# Reshaping a nanobody against an Amnibacterium N-acetyltransferase

The target is an N-acetyltransferase from Amnibacterium.

Target sequence: MTEISVEHDAEHDRYVALLEGEPIGELVYRDTAEGRVFTHSGIVPEHEHHGYGTQMVRAGLDDTRQAGIRPIGQCPMVRNFLAEHPDYARPLER

Starting nanobody, numbered sequentially along its chain: QVQLVESGGGSVQAGGSLRLSCVASGDTSSIYAMGWFRQAPGKEREGVAALSRLSGYAYYADSVKGRFTVSLDNAKNTVYLQMNSLKPEDTALYYCAAATRLPKGYDDPKDYDYWGQGTQVTVSA

Nothing here has been measured: the structures and binding outcomes are all computed predictions.

## CDR1 and CDR2 along the target's strands

The first candidate is Y32L+G56P, and with these changes present, the binder's hold on the target is predicted to loosen. In the starting design, Y32 in CDR1 lies against target V44 and hydrogen-bonds to target E46, while G56 in CDR2 just grazes target H40. The variant has no reliable bound arrangement to inspect. Leucine cannot make the tyrosine's hydrogen bond, and proline restricts a backbone that glycine leaves free, so either change could be responsible.

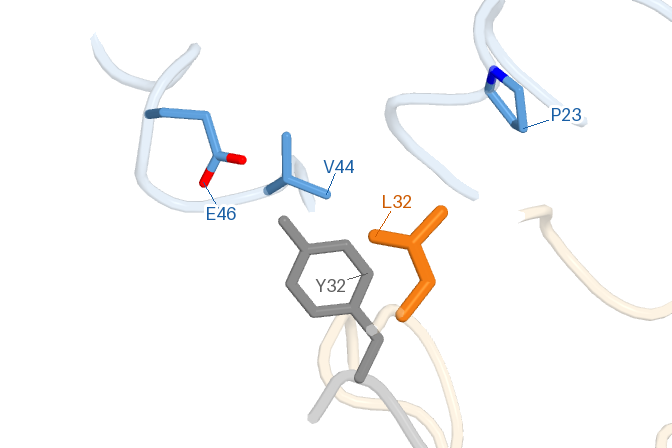
Y32L near target P23, V44 and E46, with the old side chain in gray, the new one in orange and target residues in blue. These views use one predicted model apiece and draw its polar contacts as dashes; the discussion ignores those that don't recur across predictions.

Next comes S55K, and predicted affinity falls sharply. The binder's serine hydrogen-bonds to target E26 and nestles against E26, H40 and S41. With lysine there, the binder cannot be placed with confidence. A positive charge beside a glutamate looks attractive on paper, but I suspect this spot has too little room for so long a side chain.

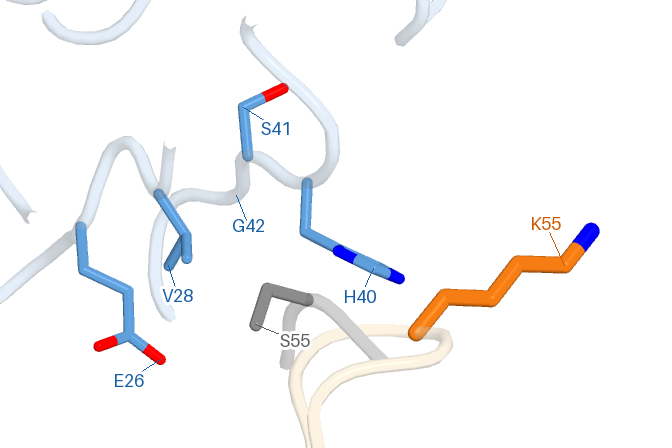
S55K beside target E26, V28, H40, S41 and G42.

With Y57H in place, the binder is expected to bind about as well as before. The CDR2 tyrosine rests on target V28 and H40, and histidine keeps both partners. A smaller aromatic ring seems sufficient to cover this patch, but it offers no advantage, and the tyrosine stays.

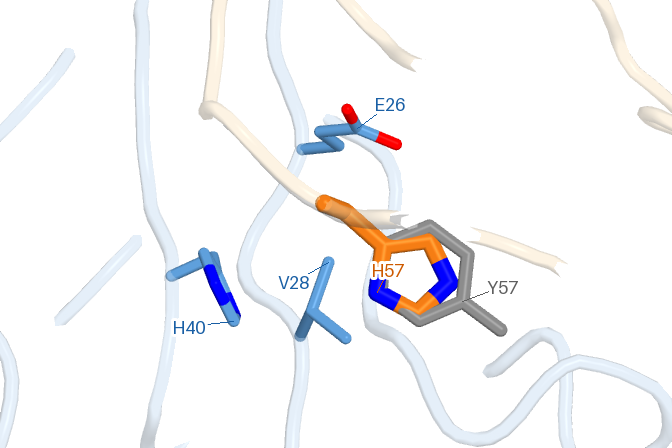
Y57H with target E26, V28 and H40.

## CDR3 and CDR2 around target R14, E26 and V44

For the K104R+Y106H variant, modelled binding is essentially unchanged. Binder K104 in CDR3 holds target R14 through a backbone hydrogen bond, which arginine keeps while adding one to target H12. Meanwhile, binder Y106 hydrogen-bonds to target E26, whereas the shorter histidine only brushes E26 and R14. A gain may be offsetting a loss, or neither may matter much. The pair is not carried forward.

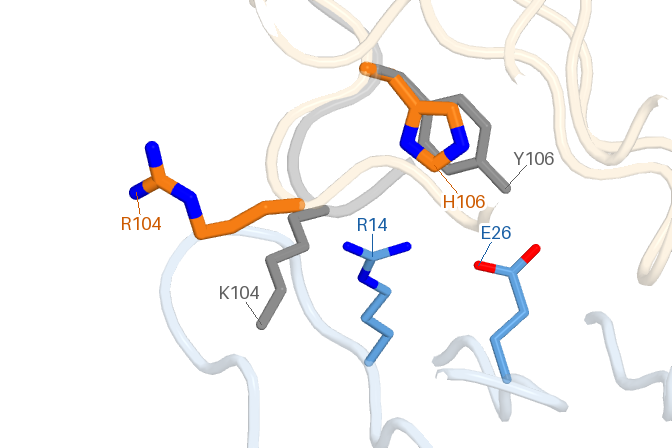
K104R+Y106H with target R14 and E26.

In terms of predicted binding, S52D+S55L+G56Y is a large step backward from the best design so far. Both binder serines donate hydrogen bonds to target E26, and G56 sits at the edge of target H40. No dependable pose emerges for the variant. Aspartate would bring a negative charge up to the glutamate, leucine would replace a hydroxyl with bulk, and tyrosine might crowd the loop, but their effects cannot be separated here.

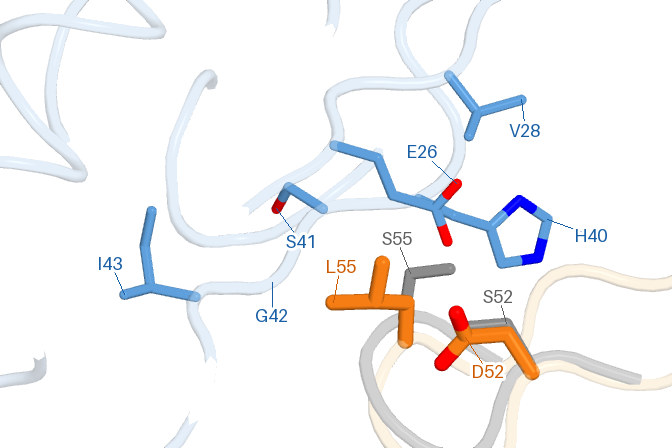
S55L and S52D near target E26, H40 and S41, with the variant laid onto the earlier design's pose.

With G105H alone, the predicted hold on the target stays about level. The CDR3 glycine only skims target H12 and R14, while histidine lies against H12 and hydrogen-bonds to it. Binder L54 also picks up target I43. The added contacts bring no evident benefit, for reasons the structure does not reveal, and the glycine is retained.

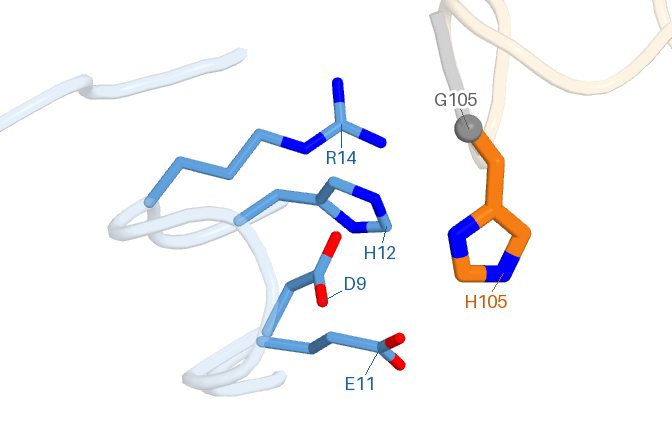
G105H with target D9, E11, H12 and R14.

The candidate L54D+G56S+G105H shows a steep drop in computed affinity. Beforehand, binder L54 leans on target V44 and the two glycines make only glancing contacts; afterward, there is no trustworthy placement. Since G105H is neutral alone, suspicion falls on the CDR2 changes. Pressing an aspartate against a valine on an already acidic surface would be costly, though losing the flexibility of binder G56 could also contribute.

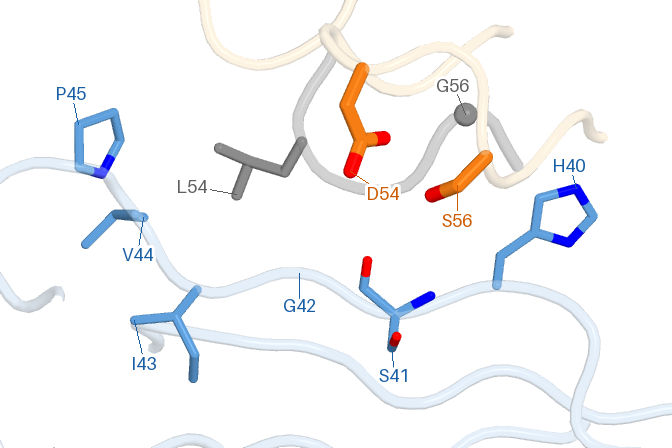
L54D and G56S along target H40 through P45, with the variant laid onto the earlier design's pose.

With L54F in place, the model suggests much the same binding. Phenylalanine sits against target V44 just as leucine does. The site apparently accepts a larger hydrophobic group without rewarding the extra size, so the change is not kept.

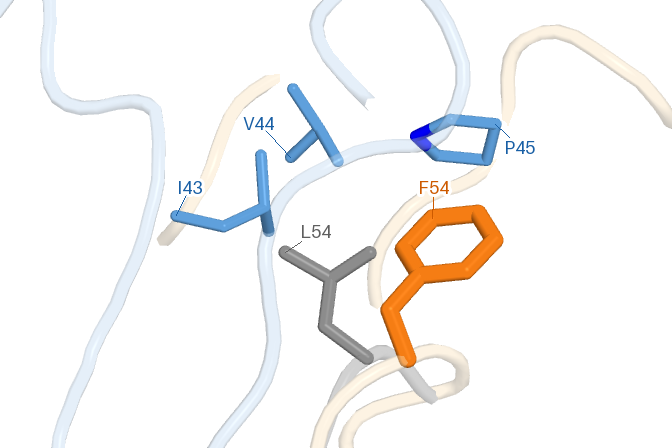
L54F with target I43, V44 and P45.

For G56D+Y106R, the interface is predicted to be weaker. Binder G56 has only a light touch on target H40, Y106 hydrogen-bonds to target E26, and the variant's pose is too uncertain to read. Arginine could in principle pair with that glutamate, but perhaps not from the tyrosine's position, and aspartate may disturb the CDR2 turn. The starting sequence remains the best design so far.

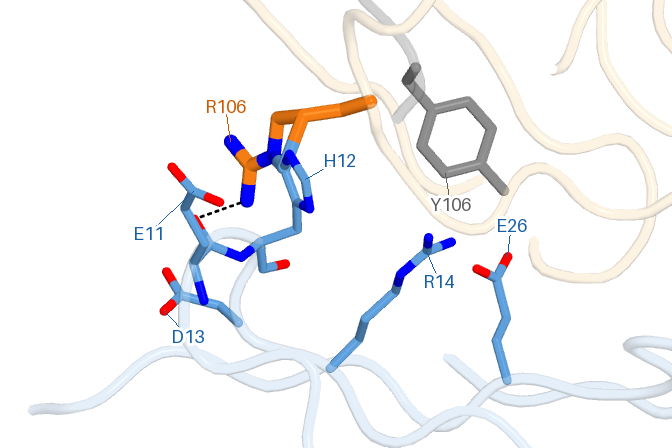
Y106R with target E11, H12, D13, R14 and E26.

## The surface around target V44 and S41

In predicted binding, Y32R is an improvement over the best design so far. The binder's tyrosine touches target V44 and hydrogen-bonds to E46. Arginine keeps the V44 contact, forms a salt bridge with target E22 and hydrogen-bonds to the backbone of target P23. It probably suits this spot because its aliphatic stem can lie on the valine while its charged tip reaches an acidic neighbour. Y32R is carried forward.

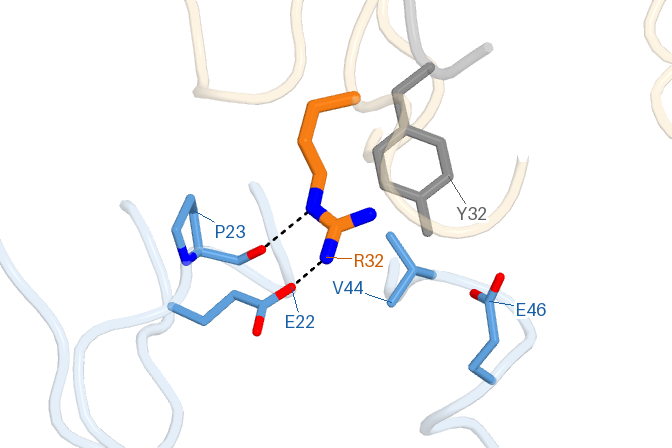
Y32R with target E22, P23, V44 and E46.

Once S29Y+L54H is added, the binder's grip is expected to slacken. In the design carrying R32, binder L54 contacts target I24, G25, E26 and V44, and its backbone hydrogen-bonds to that of target I43. Histidine instead lies against target V44 and P45. In CDR1, S29 grazes target E46, while tyrosine finds no lasting partner. Binder S55 also loses its packing against target H40, and binder K104 its backbone bond to target H12, although binder Y106 gains packing against target E26. The more polar histidine may seat CDR2 less well, but S29Y cannot be cleared, and both are dropped.

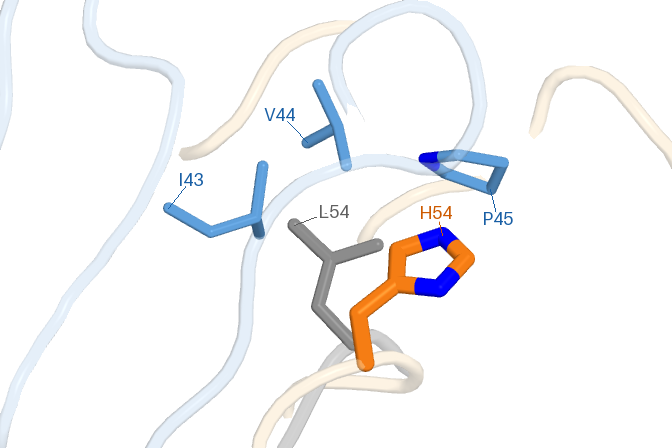
L54H near target I43, V44 and P45, with the old binder laid onto the new pose.

S55K now returns on the R32 background, and computed affinity goes far down. The serine again hydrogen-bonds to target E26 and fits against target H40 and S41, and lysine again leaves no convincing complex. The same result in two backgrounds strengthens the inference that lysine does not fit here.

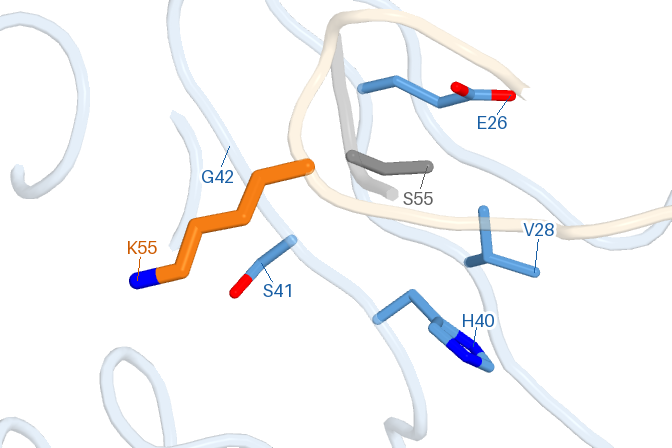
S55K near target E26, H40 and S41, with the variant laid onto the earlier design's pose.

With L54V in place, the binder is predicted to bind better. Leucine reaches across to target I24, G25 and E26 as well as V44, whereas valine settles along target G42, I43 and V44. The backbone hydrogen bond to I43 is no longer seen, so the gain is not simply a matter of more contacts. My reading is that a compact, branched hydrophobe fits this stretch more comfortably. L54V joins Y32R.

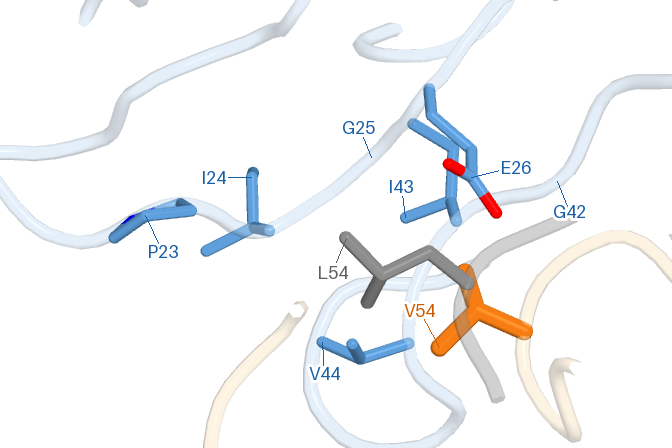
L54V with target P23 through E26 and G42 through V44.

## CDR3 beside the loops at target G21 and H12

For the R53L+K104R variant, the modelled interface binds better. Binder position 53 has no stable contact with the target as either arginine or leucine. Binder K104 makes backbone hydrogen bonds to target H12 and R14; arginine keeps the one to R14, bonds to the backbone of target G21 and lies against target P23. That makes K104R the tempting explanation, but it is never tested alone and brings no gain when paired with Y106H. R53L could be acting indirectly on CDR2. Both changes are kept.

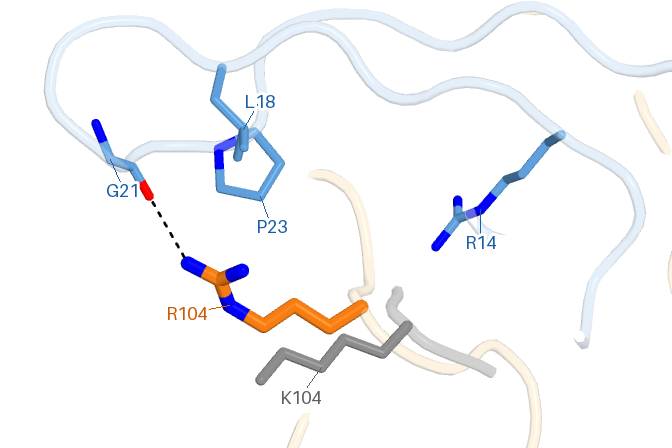
K104R with target R14, L18, G21 and P23.

G105R is neither a gain nor a loss in predicted binding. The binder's glycine lightly touches target H12 and R14, and arginine adds only a passing contact with target E11. No salt bridge forms, which suggests that merely bringing a positive charge near an acid is not enough. The best design so far is unchanged.

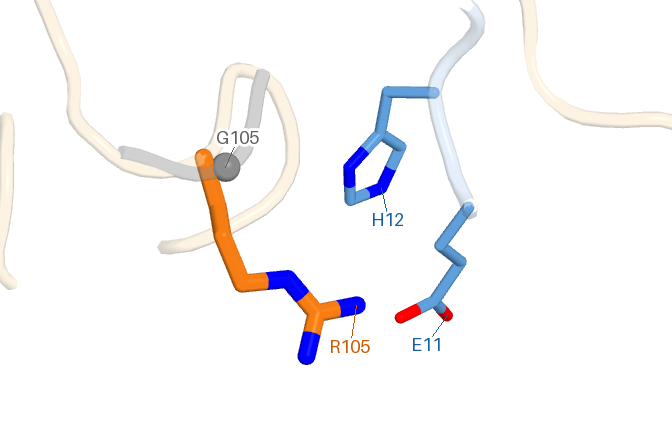
G105R with target E11 and H12.

## The side chains surrounding target E26

With R32Y+S55Y present, the predicted hold on the target loosens greatly. By this stage, binder R32 lies on target V44 and P45, and its salt bridge is with target E46. Binder S55 still occupies its niche by target E26, H40 and S41. The variant yields no credible pose. It undoes an earlier favorable change and puts a large ring where lysine is already poorly tolerated, so both changes may well contribute.

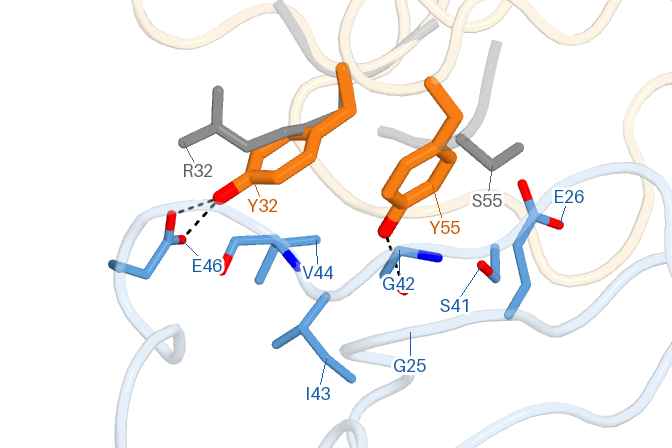
S55Y and R32Y with target residues including E26, S41, V44 and E46.

For S55T+G105R+D107L, computed affinity goes up. Threonine stays against target E26 and S41 but gives up the serine's hydrogen bond to E26 and its packing on H40. Binder Y59 now hydrogen-bonds to target E26, and binder L102 trades its contact with E26 for one with target V44. In CDR3, R105 only skims target E11 and H12, and L107 loses the aspartate's faint contact with H12.

G105R is neutral alone, which points toward the other changes or the combination. Threonine may reseat CDR2 slightly, and removing an aspartate may ease repulsion from an acidic target, but neither idea is tested separately. All three changes are carried forward.

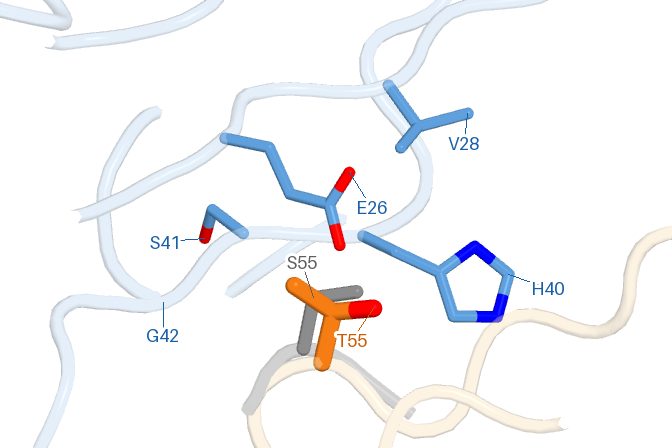
S55T with target E26, V28, H40, S41 and G42.

With V54A+G56D+Y59F in place, the binder is expected to bind worse. Where valine fits against target G42, I43 and V44, alanine scarcely reaches them. Phenylalanine lacks the hydroxyl that links binder Y59 to target E26 and makes no persistent contact. Aspartate at binder position 56 grazes target H40 much as glycine does. Lost packing and a lost hydrogen bond are both reasonable causes, and the added negative charge may not help. None of these changes is kept.

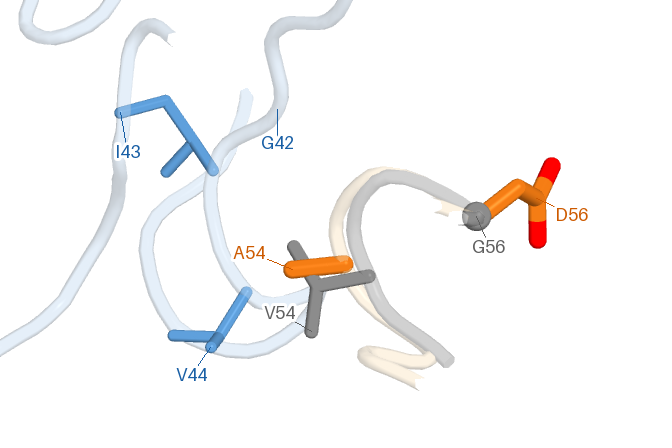
V54A and G56D with target G42, I43 and V44.

For T55I+Y57K+Y106I, the interface is predicted to be far weaker. At binder position 55, isoleucine extends the threonine's contacts with target E26 and S41 to V28, H40 and G42, which may reflect crowding. Lysine at 57 still lies on target V28 and H40, though without a ring. Isoleucine at 106 abandons the tyrosine's hydrogen bond and packing with target E26 and touches target H12 instead.

The effects spread. Binder V54 loses target I43, binder R101 its salt bridge to target E22, and binder R104 its bond to target G21. New packing by binder Y59 on target H12 and R14, and by binder L102 on target E26, evidently does not compensate. No single change can be blamed, and the candidate is set aside.

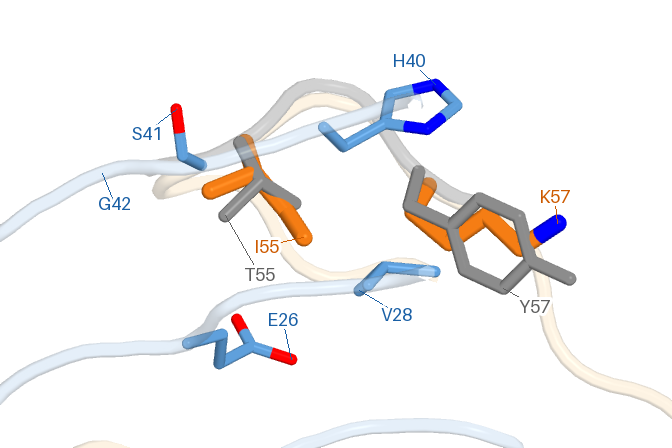
T55I and Y57K with target E26, V28, H40, S41 and G42.

## The interface as a whole

The best design overall carries Y32R+R53L+L54V+S55T+K104R+G105R+D107L. It is predicted to bind far better than the starting nanobody, and its interface is modelled with confidence.

Final sequence: QVQLVESGGGSVQAGGSLRLSCVASGDTSSIRAMGWFRQAPGKEREGVAALSLVTGYAYYADSVKGRFTVSLDNAKNTVYLQMNSLKPEDTALYYCAAATRLPRRYLDPKDYDYWGQGTQVTVSA

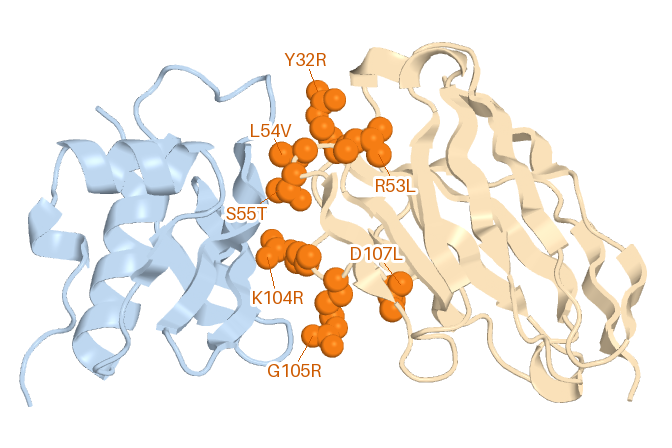
The final complex, with the target in pale blue, the binder in pale orange and side chains that differ from the start as orange spheres.

The predictions favor a binder that surrounds target E26 with neutral hydrogen-bond donors, here the hydroxyls of S52, Y59 and Y106. Beside them, binder position 55 appears to need a small side chain, serine or threonine. Lysine there is very damaging alone, and every candidate with leucine, isoleucine or tyrosine there also fares much worse, though always alongside other changes.

They also favor close hydrophobic cover on the neighbouring strands. At binder position 54, valine does better than leucine against target G42 through V44, while phenylalanine adds nothing. Binder L102 covers target P23 through G25 and V44, and a ring at binder position 57, tyrosine or histidine, covers target V28 and H40.

Around the edge, arginine seems useful where it finds a definite partner: binder R32 with target E46 or E22, binder R101 with target E22, and possibly binder R104 with the backbone of target G21. Binder position 105 is largely indifferent to the residues tried. The predictions argue against bulk at binder position 55 and, less directly, against adding acidic residues to CDR2 or stripping away the donors around target E26. Binder G56 is safest left alone, since every candidate replacing it loses ground, although none changes it in isolation.